Biochemist: Which surface does this nanobody cover on its target, the 4a-hydroxytetrahydrobiopterin dehydratase from a Deltaproteobacteria bacterium?

The target sequence is: MLTPEDSTSLAEKPCPSCRGEVPALSESECLALKPQLHPEWRLEGCLFLEREFSFRSYRAGLEFTQQVGELAEAENHHPDVALGFRNVKVRWWTHKINGLSEADFIMAAKTDTLPDLP

The starting nanobody is: QVQLVESGGGLVQPGGSLRLSCVASGFTISTGYINWFRQAPGKEREFVAGVAGYSGRTYYADSVKGRFTVSRDDAKNTVYLQMNSLKPEDTGVYYCKRKQAGPRADLWGQGTQVTVSS

Predicted starting complex, target first:
């Protein structure tokens, strides 16, 4: 269970392995964790977390997409990413359970800490 | 509980060098991103350089490219800014910053003064 400390505690947690049994979160568990994420994250039931990031240029969005990819590779948990003209949509969910696990909330919090590029 | 502390500033002649340190407490720099900013008297803080924790990718403002190098020591939880070929226009207070997860404001250090003059 994640601690009730500040959101940097969630972002600092190691991402749990998705090998073996992966516990799905209940709706109440998802709602309890949501306030620890940036308000722009959209929680769709307990199916996925999604946030749209806006940029001044396509290149800035491309660089951000690369940072999300590097994060995903480092933690071995991967999102859906859609790079648009001046936005990037990041969707966290756990394919194995077709829903949300603790890993998805941890990864969303870690995504919040990625830098705004100039 | 989380903190950034800069050090290494001082008075140096044009053409000289300084190395700044940013020590992080309460979180691990390898899981986040540390940016250096500077603020000259009467001006807004401006981005100088940064390093992505997950990839190690570095970024520089055009005004410092080729002169400044950012690096990190994960064992000491510290980010460095090596400043070479310093110019009077590099004078200012240098801050390190980390973007925080969730709704929290960015984490800033207290700053360290760099003065470049004859």
């Amino acid at each position: 269970m994640l601690t009730p400390e500040d959101s940097t505690s969630l972002a600092e947690k190691p991402c749990p392995s998705c090998r073996g049994e992966v516990p799905a979160l209940s709706e109440s568990e998802c709602l309890a964790l949501k306030p620890q994420l940036h308000p722009e994250w959209r929680l769709e039931g307990c199916l996925f977390l999604e946030r749209e990031f806006s940029f001044r240029s396509y290149r800035a969005g491309l660089e951000f997409t690369q940072q999300v990819g590097e994060l995903a590779e480092a933690e071995n948990h991967h999102p859906d990413v859609a790079l648009g003209f001046r936005n990037v949509k990041v969707r966290w969910w756990t394919h194995k359970i077709n829903g949300l696990s603790e890993a998805d909330f941890i990864m969303a919090a870690k995504t919040d800490t990625l830098p705004d590029l100039p | 509980q989380v903190q950034l502390v800069e050090s290494g500033g001082g008075l140096v002649q044009p053409g000289g060098s300084l190395r700044l340190s940013c020590v992080a407490s309460g979180f691990t720099i390898s899981t986040g991103y540390i940016n250096w900013f500077r603020q000259a008297p009467g001006k807004e803080r401006e981005f100088v350089a940064g390093v992505a924790g997950y990839s190690g990718r570095t970024y520089y403002a055009d005004s410092v490219k080729g002169r400044f190098t950012v690096s990190r020591d994960d064992a000491k939880n510290t980010v460095y800014l090596q400043m070479n070929s310093l110019k009077p226009e590099d004078t200012g207070v240098y801050y390190c910053k980390r973007k925080q997860a969730g709704p929290r404001a960015d984490l800033w250090g207290q700053g360290t003064q760099v003065t470049v003059s004859s």

Structural biologist: It lies across several helices and the C-terminal tail, a surface that mixes acidic side chains with leucines and prolines. Every structure and outcome here comes from prediction rather than experiment. Numbering is sequential along each chain and follows no antibody scheme.

Biochemist: With the starting design as the current lead, what does Y54G in CDR2 do?

Structural biologist: It is predicted to diminish binding. The binder's Tyr54 rests against the target's Leu71 and Leu114, whereas the glycine mutant cannot be placed reliably. Removing the ring probably uncovers that hydrophobic patch.

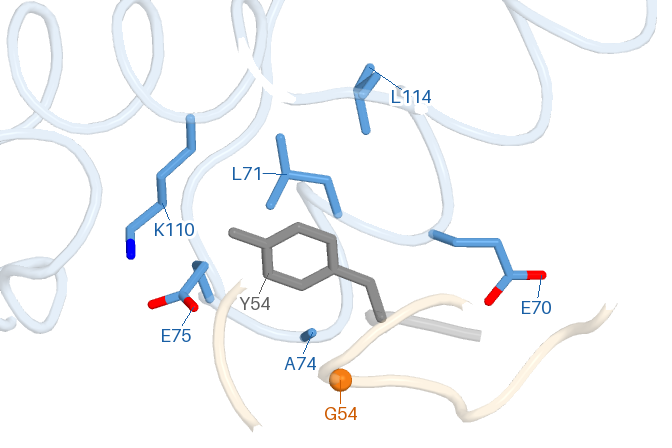
Y54G is shown near target Leu71 and Leu114, with the old side chain gray, the new residue orange and target residues blue. These views use one predicted model apiece and draw its polar contacts as dashes; the description keeps to bonds found in a majority of the models.

Biochemist: And methionine there, Y54M?

Structural biologist: That mutant is inferior by the score. No dependable binding arrangement emerges. Methionine is hydrophobic, but its flexible chain may cover the target's two leucines less well than a broad ring.

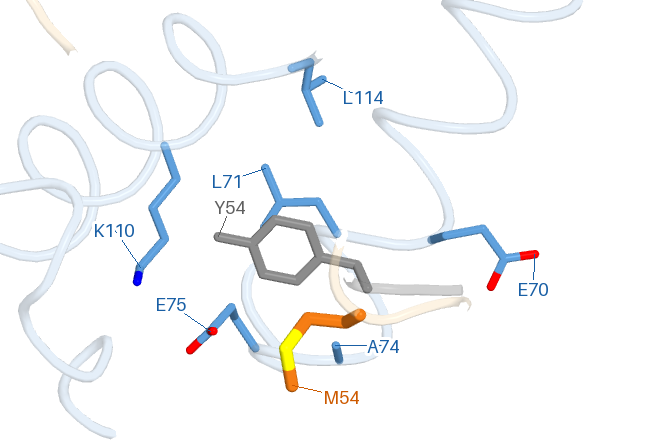
Y54M is shown with target Glu70, Leu71 and Leu114.

Biochemist: What about T31Q in CDR1 together with A101R in CDR3?

Structural biologist: The pair is predicted to be harmful. In the current lead, Thr31 hydrogen-bonds to target Glu12, and Ala101 sits against target Ala109. Both replacements are longer and might crowd their sites, but the mutant's placement is uncertain, and this result cannot apportion the blame.

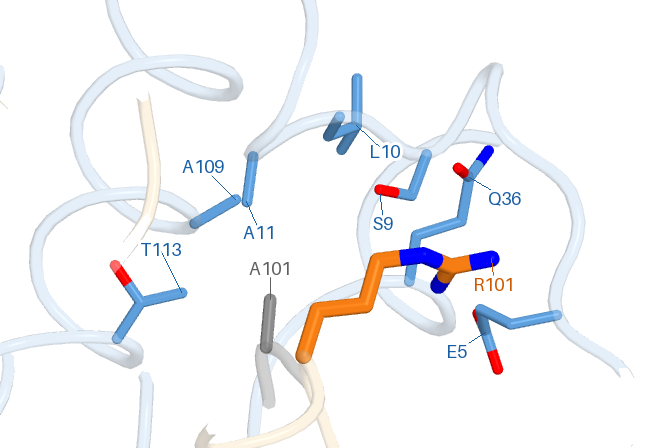
A101R is shown with target Gln36, Ala109 and Thr113.

Biochemist: How does T31N fare alone?

Structural biologist: It is predicted to be harmless, with no real gain, so the current lead stays. Asn31 only grazes target Glu12 and Thr113, giving up threonine's hydrogen bond. A new salt bridge between binder Arg104 and target Asp6 may compensate.

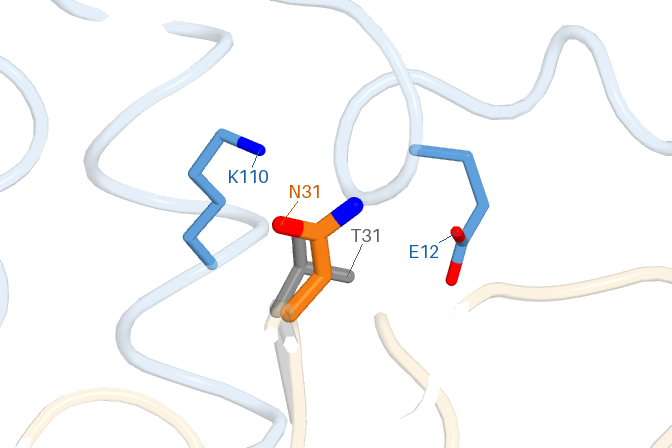
T31N is shown with target Glu12 and Lys110.

Biochemist: What happens with G102E in CDR3?

Structural biologist: The modelled interface deteriorates. The binder's Gly102 uses its backbone to hydrogen-bond to target Asp112, and the mutant finds no convincing fit. Glutamate may be too bulky for so close an approach, or repelled by that aspartate.

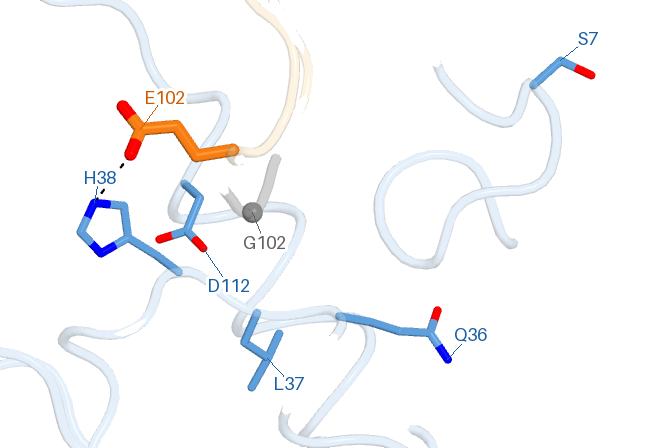
G102E is shown with target Gln36, His38 and Asp112.

Biochemist: And Y33G in CDR1?

Structural biologist: This substitution is predicted to boost binding, and the mutant becomes the current lead. Tyr33 lies against target Pro115, while Gly33 forms a backbone-to-backbone hydrogen bond with target Thr113. Elsewhere, binder Asn35 gains a hydrogen bond to the backbone of target Asp116, binder Lys97 forms a salt bridge with that aspartate, and binder Ala52 meets target Gln67. I infer that removing the ring lets the target's tail settle closer.

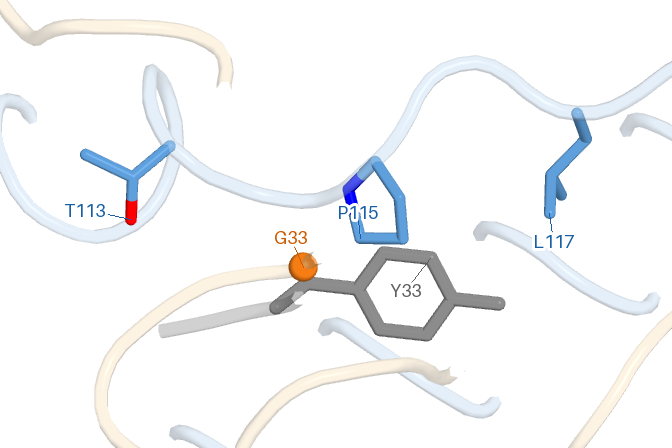
Y33G is shown with target Thr113, Pro115 and Leu117.

Biochemist: On that background, what comes of T31I plus A52S in CDR2?

Structural biologist: The double mutant is superior by the score, and both substitutions carry forward. Thr31's hydrogen bonds to target Glu12 and Thr113 give way to Ile31 leaning on Glu12, perhaps along its nonpolar stem. Ser52 keeps alanine's contacts with target Gln67 and Pro115, and binder Arg98 now reaches target Thr113. Neither substitution can take the credit alone.

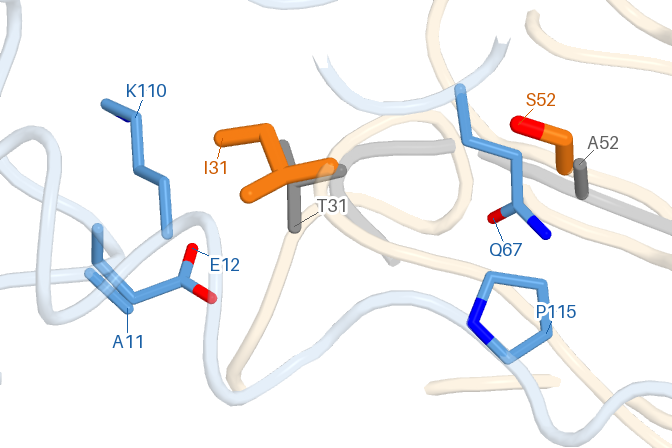
T31I and A52S are shown with target Glu12, Gln67 and Pro115.

Biochemist: What does K99D do in CDR3?

Structural biologist: It is predicted to diminish binding sharply. The binder's Lys99 lies along target Thr113 and forms a salt bridge with target Asp116. With aspartate, there is no trustworthy placement. The likely cause is that reversing the charge turns attraction into repulsion.

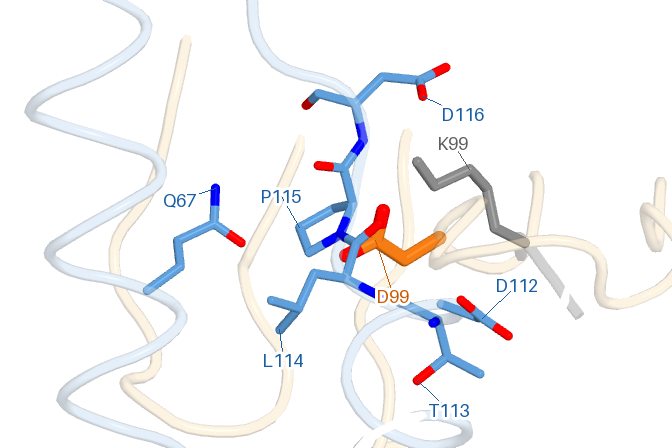
K99D is laid onto the earlier design's pose, with target Asp112, Thr113 and Asp116.

Biochemist: How about S52P?

Structural biologist: The score is essentially level, so serine stays. Pro52 still meets target Gln67 but no longer Pro115. The backbone hydrogen bonds from binder Gly33 to target Thr113 and from binder Gly102 to target Gln36 disappear, as does binder Tyr59's contact with target Glu63. The contacts don't explain why those losses cost so little.

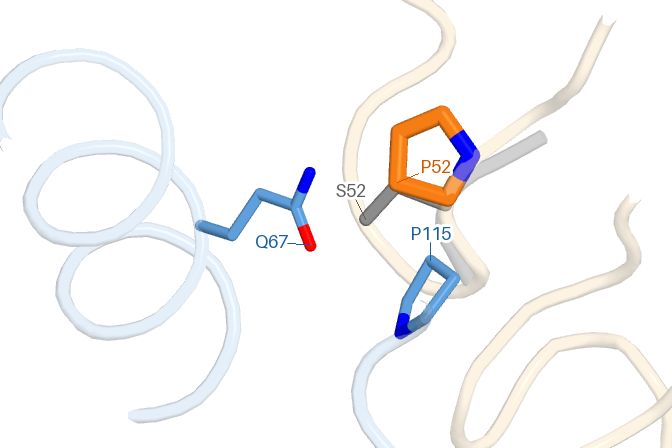
S52P is shown with target Gln67 and Pro115.

Biochemist: And T28R in CDR1?

Structural biologist: The modelled interface improves, making this mutant the current lead. Thr28 has a backbone hydrogen bond to target Glu12, which Arg28 merely brushes. Binder Tyr59 also loses contact with target Pro118, and binder Gly102 its hydrogen bond to target Asp112. Positive charge near an acidic surface might help, but the contacts themselves don't account for the gain.

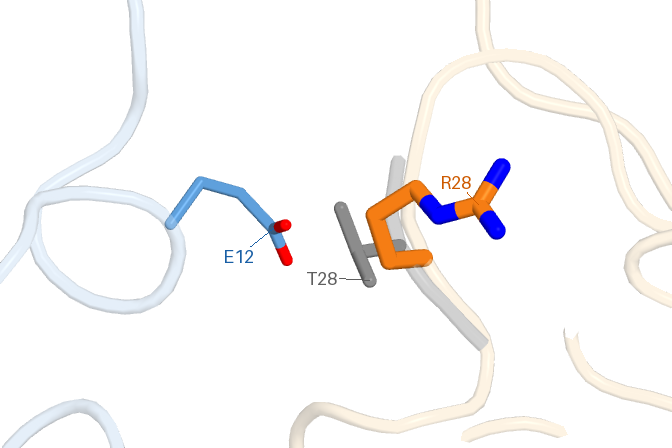
T28R is shown with target Glu12.

Biochemist: What is the effect of K99R?

Structural biologist: It is predicted to be harmful. Arg99 retains lysine's contact with target Thr113 and the salt bridge to Asp116, adding packing against the target's Pro115 and Asp116 and a hydrogen bond to its Leu114 backbone. However, it also comes near target Arg51, and repulsion between like charges may outweigh the extra contacts.

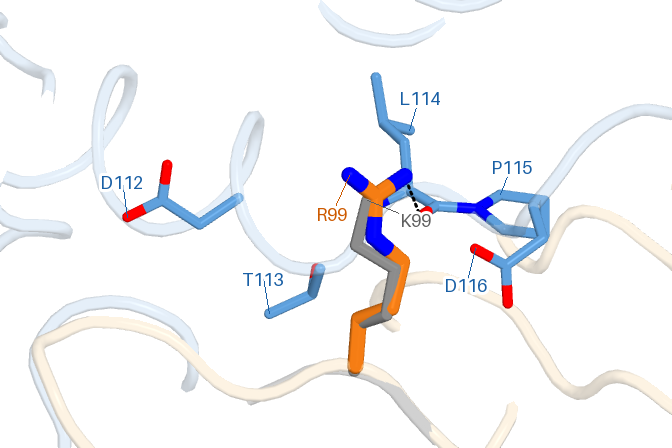
K99R is shown with target Thr113, Leu114, Pro115 and Asp116.

Biochemist: How does Y54M behave in the current lead?

Structural biologist: It is far inferior by the score. Tyr54 spans the target's Leu71 and Leu114, whereas Met54 reaches only Leu71. Together with the earlier mutants here, this suggests that the ring matters because it bridges helix and tail.

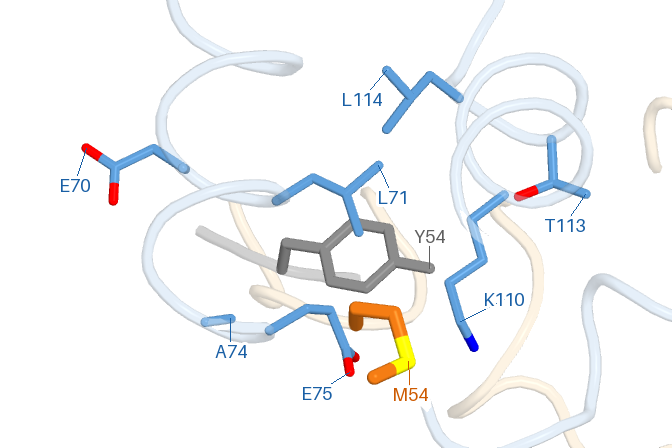
Y54M is shown with target Leu71, Thr113 and Leu114.

Biochemist: And A101R by itself?

Structural biologist: The modelled interface deteriorates badly. The binder's Ala101 nestles against target Ala109, and the arginine mutant has no credible binding position. The site probably has room only for something small. That could also explain the earlier pairing with T31Q, though the background differs.

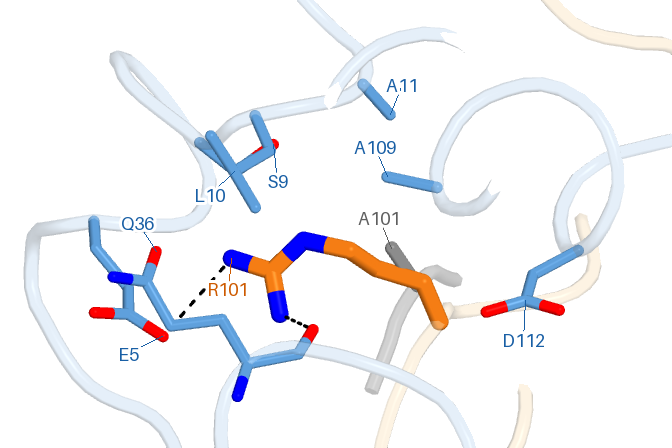
A101R is shown with target Gln36, Ala109 and Asp112.

Biochemist: What about I34T in CDR1?

Structural biologist: It is predicted to be neutral and is not carried forward. Either side chain makes only glancing contact with target Pro115, which may explain the tolerance. Binder Gly102 regains its backbone hydrogen bond to target Asp112 without evident benefit.

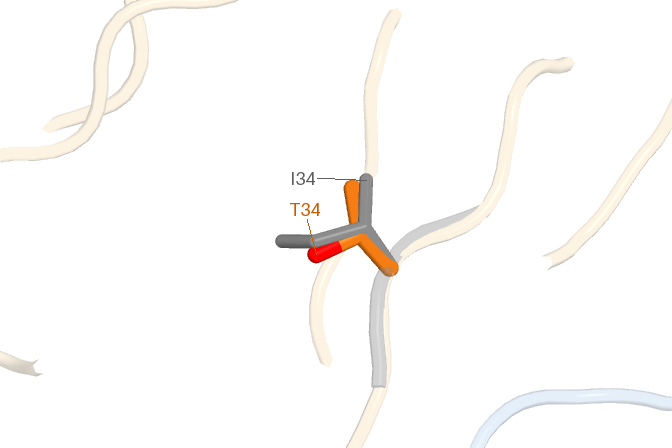
I34T is shown, with no target residue close enough to be drawn.

Biochemist: How do S52Y and R57N fare together in CDR2?

Structural biologist: They are predicted to be very harmful. Ser52 by now only skims target Gln67 and Pro115, while Tyr52 presses on both and on Leu117. Arg57 rests on target Gln66, but Asn57 scarcely reaches it or Gln67. Binder Lys99 gains packing with target Pro115 and Asp116, and binder Gly102 bonds to target Asp112. Against that, binder Gly33 loses its backbone bond to target Thr113, and binder Asn35 its packing with target Pro115 and Asp116. The new ring may displace the tail, although losing the arginine could matter too.

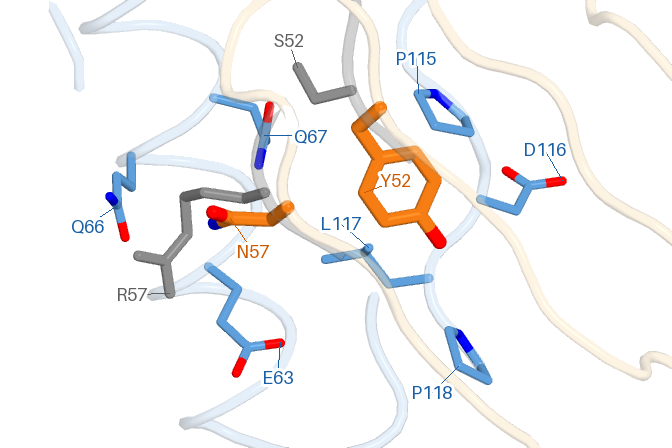
S52Y and R57N are shown with target Gln66, Gln67, Pro115 and Leu117.

Biochemist: And K99R combined with G102D?

Structural biologist: That mutant is predicted to diminish binding greatly. In the current lead, Lys99 engages target Thr113 and Asp116, and Gly102 pairs backbone to backbone with target Gln36. Neither replacement keeps a consistent contact, the nanobody shifts position, and its framework Phe47 leaves target Asp116. Both substitutions may contribute, since K99R and an acidic residue at binder position 102 are each unfavorable separately.

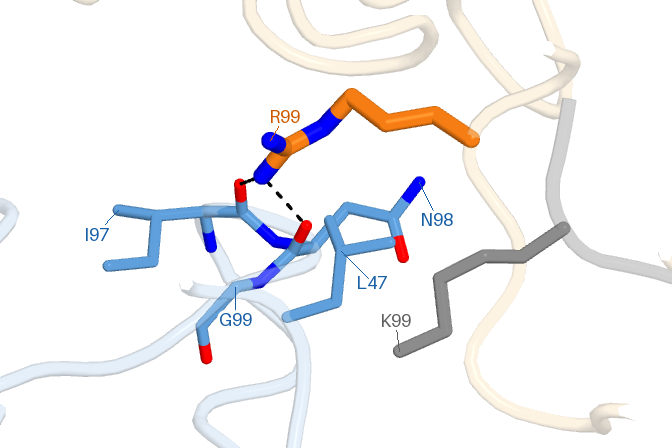
K99R is shown with the old binder laid onto the new pose, alongside target Leu47, Ile97, Asn98 and Gly99.

Biochemist: Which design comes out best overall?

Structural biologist: The one carrying T28R, T31I, Y33G and A52S. It is far superior to the start by the score, and its interface is predicted with moderate confidence.

Its sequence is: QVQLVESGGGLVQPGGSLRLSCVASGFRISIGGINWFRQAPGKEREFVAGVSGYSGRTYYADSVKGRFTVSRDDAKNTVYLQMNSLKPEDTGVYYCKRKQAGPRADLWGQGTQVTVSS

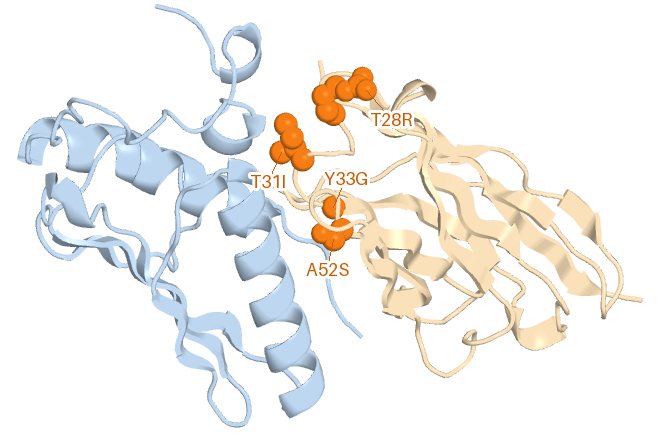
The whole final complex shows the target in pale blue and the binder in pale orange, with side chains that differ from the start as orange spheres.

Biochemist: So what does this target want from a binder?

Structural biologist: The predictions favor a close fit to its tail. Binder Gly33 bonds to the backbone of target Thr113, while the binder's Asn35, Phe47, Lys97 and Lys99 gather around target Asp116. Binder position 99 prefers lysine even to arginine. The models also favor an aromatic Tyr54 across the target's Leu71 and Leu114, and small residues, Ala101 and Gly102, in CDR3.

Around that core, the binder's Ile31 and Arg98 engage target Glu12, with binder Arg28 nearby, and the binder's Ser55, Arg57 and Tyr59 line the target helix from Glu63 to Glu70. Binder position 34 tolerates threonine, and 52 tolerates proline.

The predictions argue against removing the binder's ring at 54, placing acids at 99 or 102, putting a long side chain at 101, or pairing Tyr52 with Asn57. Extra contacts alone do not ensure better predicted binding: the models reward a tyrosine where it spans a hydrophobic patch, and glycine where a ring seems to keep the backbones apart.